Editing an antibody Fv against a high-potential iron-sulfur protein

This site on a high-potential iron-sulfur protein from an unclassified Rhizobacter poses a mixed chemical problem. It consists mostly of loops in which nonpolar side chains lie among charges of both signs, so a binder must cover hydrophobic surface while accommodating polar groups. All structures and binding changes here are computed predictions, not observations.

Target: MDLDGNCTRRRFIRLVPAGAVLLAPLAPAKPKPAPPPDPSTYPHLDERDPHAKAVGYVEDATRVDRKAYPKFRAGSTCDNCALYRVAAQPWSECTLFPRKRVAAAGWCDAYVRRAAA

Starting design: VH: EVQLQESGPSLVKPSQTLSLTCSVTGDPVTSNFWSWIRKFPGNKLEYMGYIARKGGPLYHPSLKSRISITRDTSKNQYYLQLNSVTTEDTATYYCASFFSEVWGAGTTVTVSS VL: DIVLTQSPATLSVTPGDSVSLSCRASQSVGTFLHWYQQKSHESPRLLIKYASQRASGIPSRFSGSGSGTDFTLSINSVETEDFGMYFCQQLYYFPWTFGGGTKLEIK

Modelled complex:
Amino acid sequence: MDLDGNCTRRRFIRLVPAGAVLLAPLAPAKPKPAPPPDPSTYPHLDERDPHAKAVGYVEDATRVDRKAYPKFRAGSTCDNCALYRVAAQPWSECTLFPRKRVAAAGWCDAYVRRAAA
Amino acid sequence: EVQLQESGPSLVKPSQTLSLTCSVTGDPVTSNFWSWIRKFPGNKLEYMGYIARKGGPLYHPSLKSRISITRDTSKNQYYLQLNSVTTEDTATYYCASFFSEVWGAGTTVTVSS
Amino acid sequence: DIVLTQSPATLSVTPGDSVSLSCRASQSVGTFLHWYQQKSHESPRLLIKYASQRASGIPSRFSGSGSGTDFTLSINSVETEDFGMYFCQQLYYFPWTFGGGTKLEIK
């Protein structure tokens, strides 16, 4: 379970802290775009969020109103949804909710079962 | 099999509202999320937004002040309204399923005096 | 917004050649990247979902690979019906953005 981003290509991997070893930047290169914030720091999506409400998001799929959402089938959760970014994590980003984390046990009306490969 | 068909004017004057219709066949319009996508001259595509199964839309931030996506379940259609158009809104407009698995044929709209 | 840069802008090939088209994202999009084909006077057609999954009905000569910022669409033994425009789209952060396209044309 390793996502790209902050930890890719860092040659500093697990060096003993060397104090103030780097007093000046290396030779100037064209700056690359800053990496995005670490997704693990994103807040949990609140079920009361208007967009969450519009798609019927709940943190616990056992609370899905099956009358309102007849598409729902038992066993469907964000953890096995194609839009859930990191399977087996209890909270992860979903493509519908930028900069938020959704509950692995949750569900919403945009649910699509992840393909086995 | 789901099919999508755009309809509406091919020419709109600047400052007017562009109104397009997507007719959905093969599924109820309430069975899916539906989107609008446009292609500018020069092959630049823009995902404009979508309408959720229960009717709540999400819009591209740059369009939020002048776009509306709505639907009519009795006609099995959903709609695009884009207010205050300029020549920069000239494009081919497509309706599409939420994850762009199915696209309409597209309708070219020119904004010109 | 996440910028997708496709290269080359144009790729001229002979039928039967195998080719690779590149899409590079300005920041990581994980595997949330789709590929589309658009032939002249047609609507776009979904080819590859989520970086590597062929869409229904897409011939096996099309394949996708990559994750993070670098993605490749490969076409094994190009056929005459494959000529046209190819676009990538990221679905990681809304608004979901497209690349500028690669034109695949006959040499």
């Amino acid at each position: 379970m390793d996502l790209d981003g902050n930890c890719t290509r860092r040659r500093f991997i697990r060096l003993v802290p060397a104090g103030a070893v780097l007093l000046a930047p290396l030779a100037p290169a064209k700056p690359k775009p800053a990496p995005p914030p670490d997704p693990s720091t994103y807040p949990h999506l609140d079920e009361r969020d208007p967009h969450a409400k519009a798609v019927g998001y709940v943190e616990d799929a056992t609370r899905v109103d099956r009358k309102a959402y007849p598409k729902f089938r038992a066993g469907s959760t964000c953890d096995n949804c194609a839009l859930y970014r990191v399977a087996a994590q209890p909270w992860s980003e979903c493509t519908l909710f930028p900069r938020k984390r959704v509950a692995a046990a949750g569900w919403c009306d945009a649910y699509v079962r992840r393909a086995a490969a | 099999e789901v099919q999508l068909q755009e309809s509406g004017p091919s020419l709109v004057k600047p400052s007017q509202t562009l109104s397009l219709t997507c007719s959905v066949t093969g599924d109820p319009v309430t069975s899916n999320f539906w989107s609008w996508i446009r292609k500018f001259p020069g092959n630049k595509l823009e995902y404009m937004g979508y309408i959720a199964r229960k009717g709540g839309p999400l819009y591209h931030p740059s369009l939020k002040s002048r776009i509306s996506i709505t639907r009519d379940t009795s006609k099995n259609q959903y709609y695009l309204q884009l207010n205050s158009v300029t020549t920069e809104d000239t494009a081919t407009y497509y309706c599409a399923s939420f994850f762009s698995e199915v696209w309409g044929a597209g309708t070219t709209v020119t904004v010109s005096s | 917004d996440i910028v997708l840069t496709q290269s080359p802008a144009t790729l001229s090939v002979t039928p039967g050649d195998s080719v690779s088209l590149s899409c590079r994202a300005s920041q990581s999009v994980g595997t949330f990247l789709h590929w589309y084909q658009q032939k002249s006077h047609e609507s776009p057609r979904l080819l590859i979902k989520y970086a590597s999954q062929r869409a229904s009905g897409i011939p096996s000569r099309f394949s996708g690979s990559g994750s993070g910022t670098d993605f490749t669409l490969s076409i094994n033994s190009v056929e005459t019906e494959d000529f046209g425009m190819y676009f990538c789209q990221q679905l990681y952060y809304f608004p979901w953005t497209f690349g500028g396209g690669t034109k695949l044309e006959i040499k």

Numbering is sequential along each chain. Binder residues are marked VH or VL; all others belong to the target.

1. VH Ser31→Gly leaves predicted affinity about the same. Neither residue in this CDR-H1 position holds a steady contact, and new packing of VH Arg53 against Lys71 brings no evident benefit. The starting sequence remains the working design.

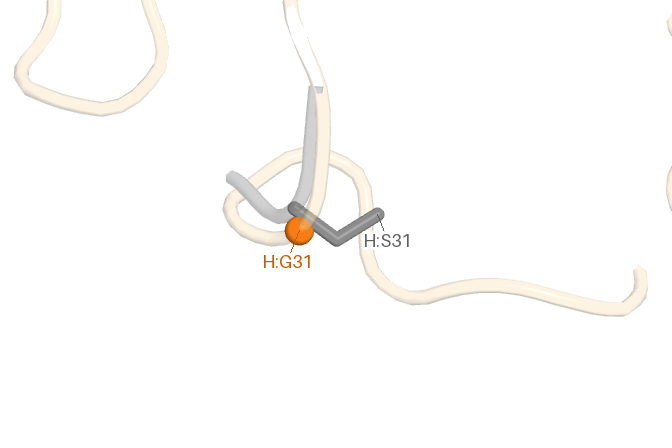
VH Ser31→Gly, with no target residue near enough to draw; close-ups show old side chains gray, new ones orange and target residues blue. Only one of the repeated predictions is pictured each time, with dashes for its possible hydrogen bonds; the text counts only contacts that most of the models share.

2. VH Arg53→Val + VL Tyr93→Asp comes out far behind in the prediction, with no reliable bound structure, and is dropped. In CDR-H2, the arginine forms a salt bridge with Asp109 and hydrogen-bonds to its backbone, which valine's side chain cannot do. In CDR-L3, the tyrosine hydrogen-bonds to Tyr42 and rests on Pro98, a poor match for aspartate. Either loss could be responsible.

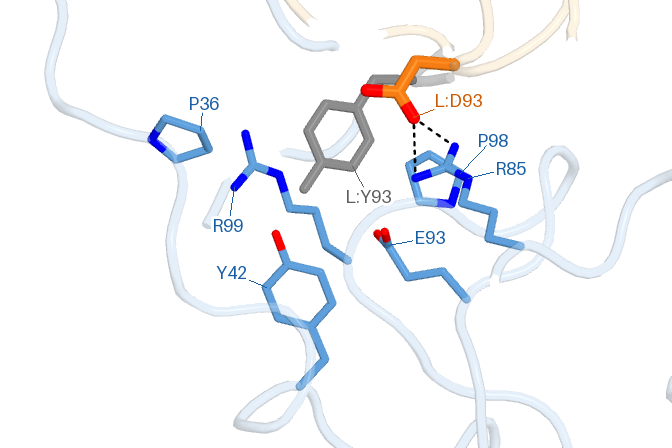
VL Tyr93→Asp, with nearby target residues including Tyr42 and Pro98.

3. With VL Tyr92→Glu, predicted affinity is much lower, and the edit is rejected. The CDR-L3 tyrosine lies against Arg85 and hydrogen-bonds to it through its own backbone. Glutamate might seem a natural partner for arginine, but it removes the ring and adds negative charge near Glu93. This explanation is tentative because the new pose is uncertain.

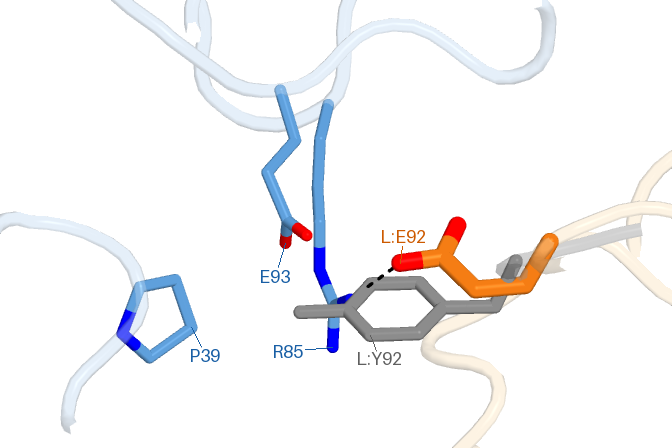
VL Tyr92→Glu beside Pro39, Arg85 and Glu93.

4. VL Tyr50→Lys falls behind in the prediction and is not kept. The CDR-L2 ring covers Ala82 and Leu83, a nonpolar patch that probably suits a flexible, charged side chain poorly. The model cannot place the edited Fv with confidence.

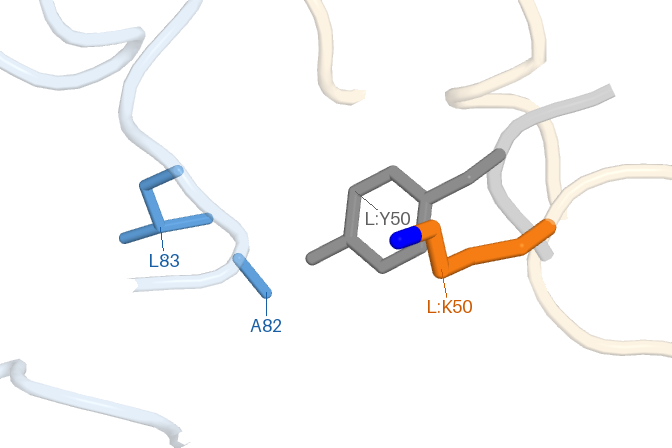
VL Tyr50→Lys beside Ala82 and Leu83.

5. Predicted affinity is far lower for VH Gly56→Pro, which is discarded. The glycine only grazes Ala54, so lost contact explains little. Proline restricts the backbone and may distort CDR-H2, although no dependable structure emerges to show this.

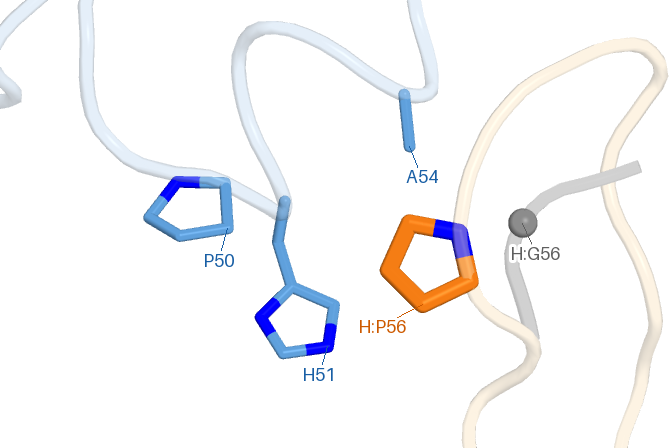
VH Gly56→Pro near Pro50, His51 and Ala54.

6. VL Ser28→Lys makes no appreciable difference to the prediction. Neither side chain engages the target steadily from CDR-L1, so the added charge appears to find no lasting partner. The working design is unchanged.

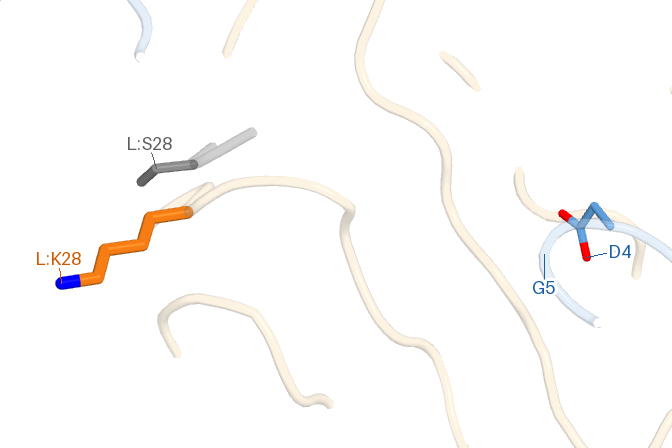
VL Ser28→Lys with Asp4 and Gly5.

7. VL Pro95→Ser comes out ahead in the prediction and enters the working design. Neither residue makes a steady contact, so the contacts do not explain the gain. Removing proline may let CDR-L3 settle differently.

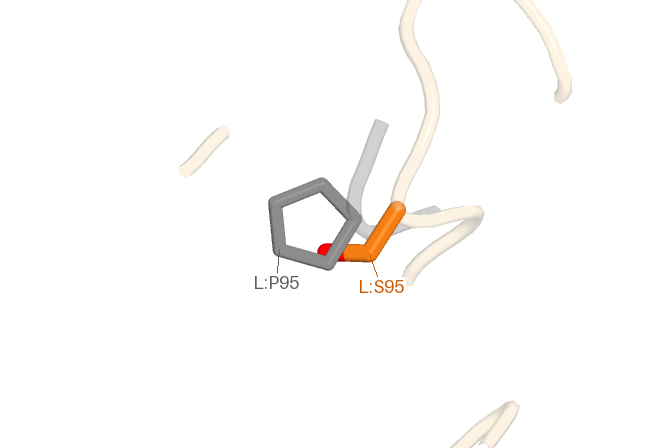
VL Pro95→Ser, with no target residue close enough to show.

8. Predicted affinity is higher with VH Leu58→Phe, and the edit is carried forward. Both side chains in this CDR-H2 position pack against His51. A flat aromatic ring plausibly fits the imidazole better than branched leucine does.

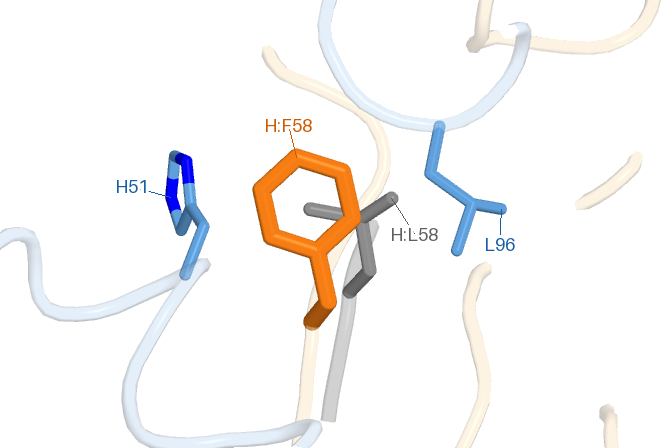
VH Leu58→Phe near His51 and Leu96.

9. VH Arg53→Leu + VH Phe98→Tyr gives much lower predicted affinity and is set aside, its binding mode unresolved. Leucine cannot reproduce the arginine's salt bridge and hydrogen bond to Asp109. The CDR-H3 phenylalanine sits against Leu96, where an added hydroxyl could be buried without a partner. The two effects cannot be separated.

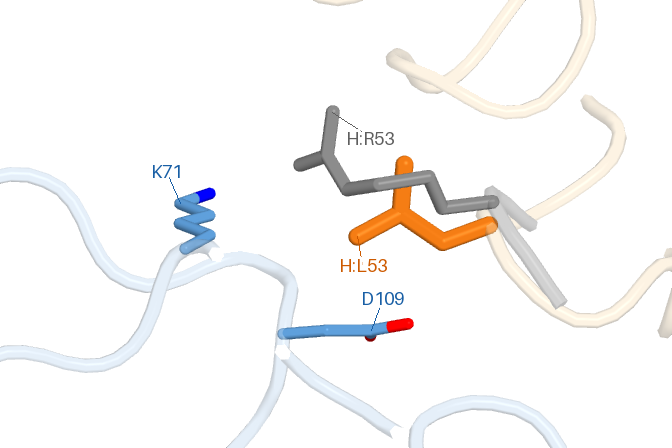
VH Arg53→Leu beside Lys71 and Asp109.

10. VL Phe94→Ile raises predicted affinity and joins the working design. Phenylalanine only brushes Thr95, Leu96 and Pro98, whereas isoleucine packs against the latter two and forms a backbone-to-backbone hydrogen bond with Thr95. The VL Leu91 backbone and VL Trp96 also gain hydrogen bonds to Thr95. The smaller, branched side chain appears to seat CDR-L3 more snugly.

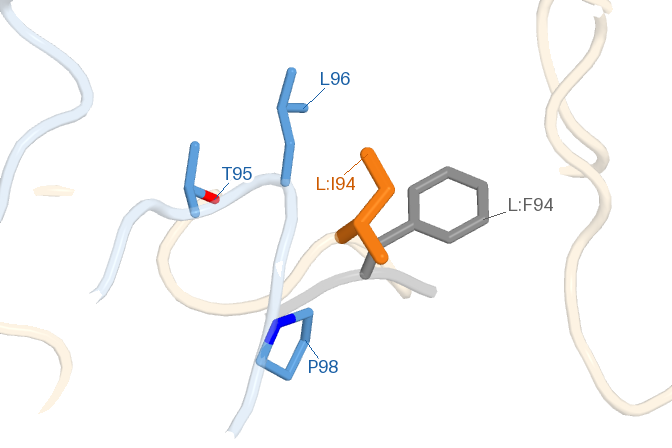
VL Phe94→Ile with Thr95, Leu96 and Pro98.

11. VH Tyr50→His + VL Tyr93→Phe ends up far behind in the prediction and is rejected. In CDR-H2, the shorter histidine loses the tyrosine's hydrogen bond to His51 and makes no steady contact. VL Phe93 keeps Pro98 but no longer lies against Arg85. VL Ile94 and VL Trp96 lose their hydrogen bonds to Thr95, and VL Ile94 leaves Pro98. A new hydrogen bond from VL Tyr92 to Glu93 evidently does not compensate, and neither edit can be blamed alone.

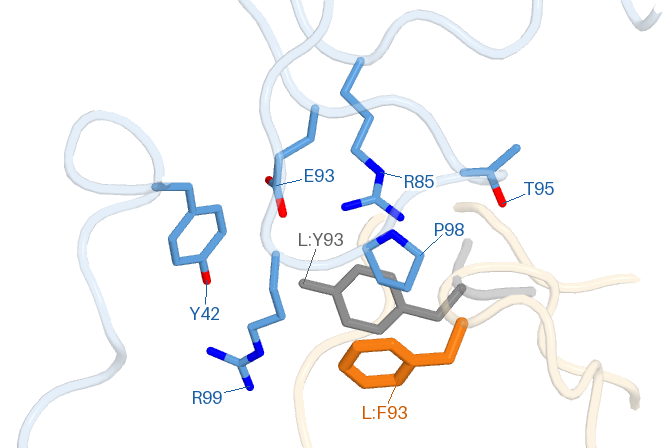
VL Tyr93→Phe among target residues including Tyr42, Arg85 and Pro98.

12. For VH Phe99→Leu + VL Trp96→Phe, predicted affinity is higher, and both edits are retained. In CDR-H3, leucine preserves the packing on Leu83 and Val112. In CDR-L3, phenylalanine gives up the tryptophan's hydrogen bond to Thr95 and its contact with Leu96, packing on Thr95 instead. VH Phe98 now reaches Leu83, while VH Phe58 leaves His51. The smaller side chains may together allow a better nonpolar fit.

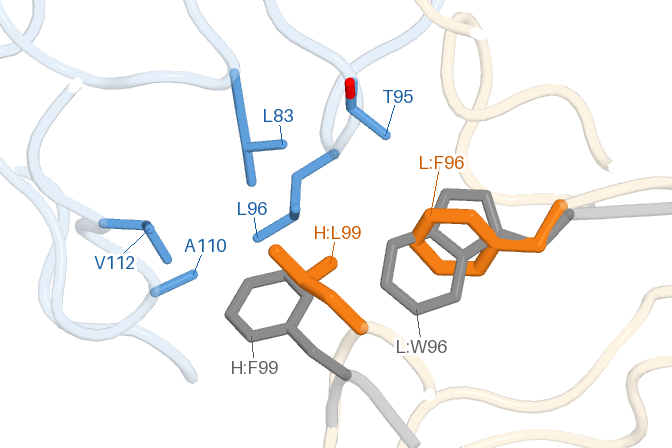
VH Phe99→Leu + VL Trp96→Phe with Leu83, Thr95, Leu96, Ala110 and Val112.

13. VH Tyr50→Asp + VH Arg53→Tyr lowers predicted affinity sharply and is not adopted. Aspartate is probably too short to keep the hydrogen bond to His51, and tyrosine has no positive charge to offer Asp109. Both changes remove polar partners from CDR-H2, but without a credible pose their shares are unknown.

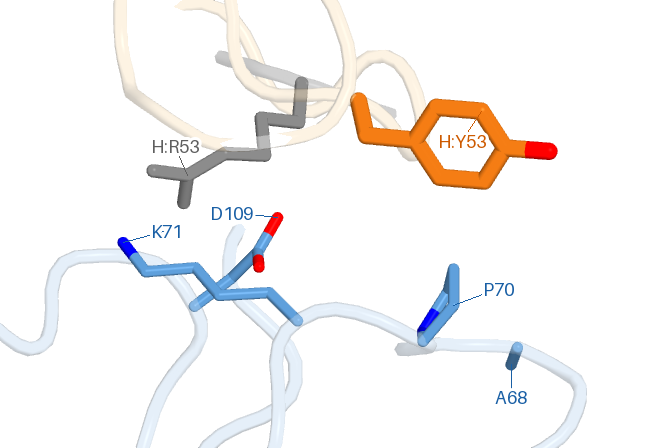
VH Arg53→Tyr near Ala68, Pro70, Lys71 and Asp109.

14. VH Pro28→Ser + VH Ser100→Leu comes out ahead in the prediction and becomes the working design. Neither position, in CDR-H1 and CDR-H3 respectively, contacts the target steadily before or after. Packing on Thr95 passes from VL Phe96 to VL Ile94. The effect may be indirect, and the contacts do not account for it.

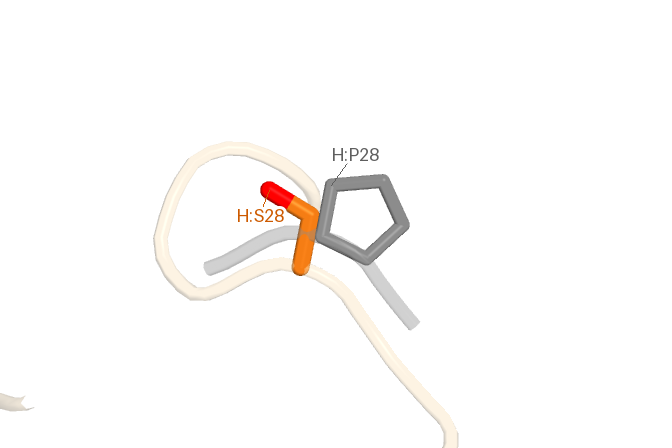
VH Pro28→Ser, with no target residue within drawing range.

15. Predicted affinity is lower with VL Val29→Ile + VL Ile94→Phe, so the working design stands. The CDR-L1 position makes no steady contact either way. VL Phe94 keeps the backbone hydrogen bond to Thr95 but loses isoleucine's packing on Thr95, Leu96 and Pro98. VH Phe98 leaves Leu83, while VH Phe58 regains His51 and VL Phe96 regains Thr95. Design 10 points to the returning phenylalanine as the likelier cause.

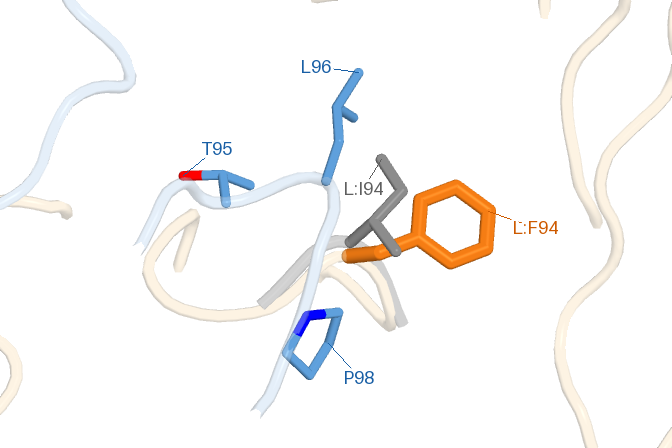
VL Ile94→Phe with Thr95, Leu96 and Pro98.

Design 14 is the best overall, with a confidently modelled interface and much higher predicted affinity than the start. It carries VH Pro28→Ser + Leu58→Phe + Phe99→Leu + Ser100→Leu and VL Phe94→Ile + Pro95→Ser + Trp96→Phe.

Final design: VH: EVQLQESGPSLVKPSQTLSLTCSVTGDSVTSNFWSWIRKFPGNKLEYMGYIARKGGPFYHPSLKSRISITRDTSKNQYYLQLNSVTTEDTATYYCASFLLEVWGAGTTVTVSS VL: DIVLTQSPATLSVTPGDSVSLSCRASQSVGTFLHWYQQKSHESPRLLIKYASQRASGIPSRFSGSGSGTDFTLSINSVETEDFGMYFCQQLYYISFTFGGGTKLEIK

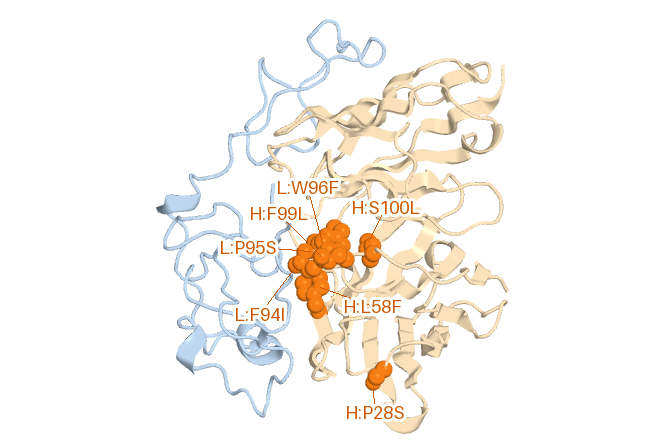
The final complex, with the target pale blue, the binder pale orange and changed side chains as orange spheres.

The predictions favor nonpolar packing flanked by specific polar contacts. Thr95, Leu96 and Pro98 are best met by a branched aliphatic residue at VL 94, with the CDR-L3 backbone hydrogen-bonding to Thr95. The patch around Ala82 and Leu83 suits VH Phe98, VH Leu99, VL Phe32 and VL Tyr50, while VH Phe33 covers Val55, Asp109 and Ala110. Rings at VL 92 and VL 93 lie against Arg85 and Pro98. Phenylalanine is favored at VH 58 and serine at VL 95, although neither makes a steady contact in the final model.

The predictions also favor keeping VH Arg53 for Asp109 and VH Tyr50 for His51: every design replacing either falls far behind, though always with a second edit present. They argue against charged replacements for the interface tyrosines, phenylalanine at VL 94 and proline at VH 56.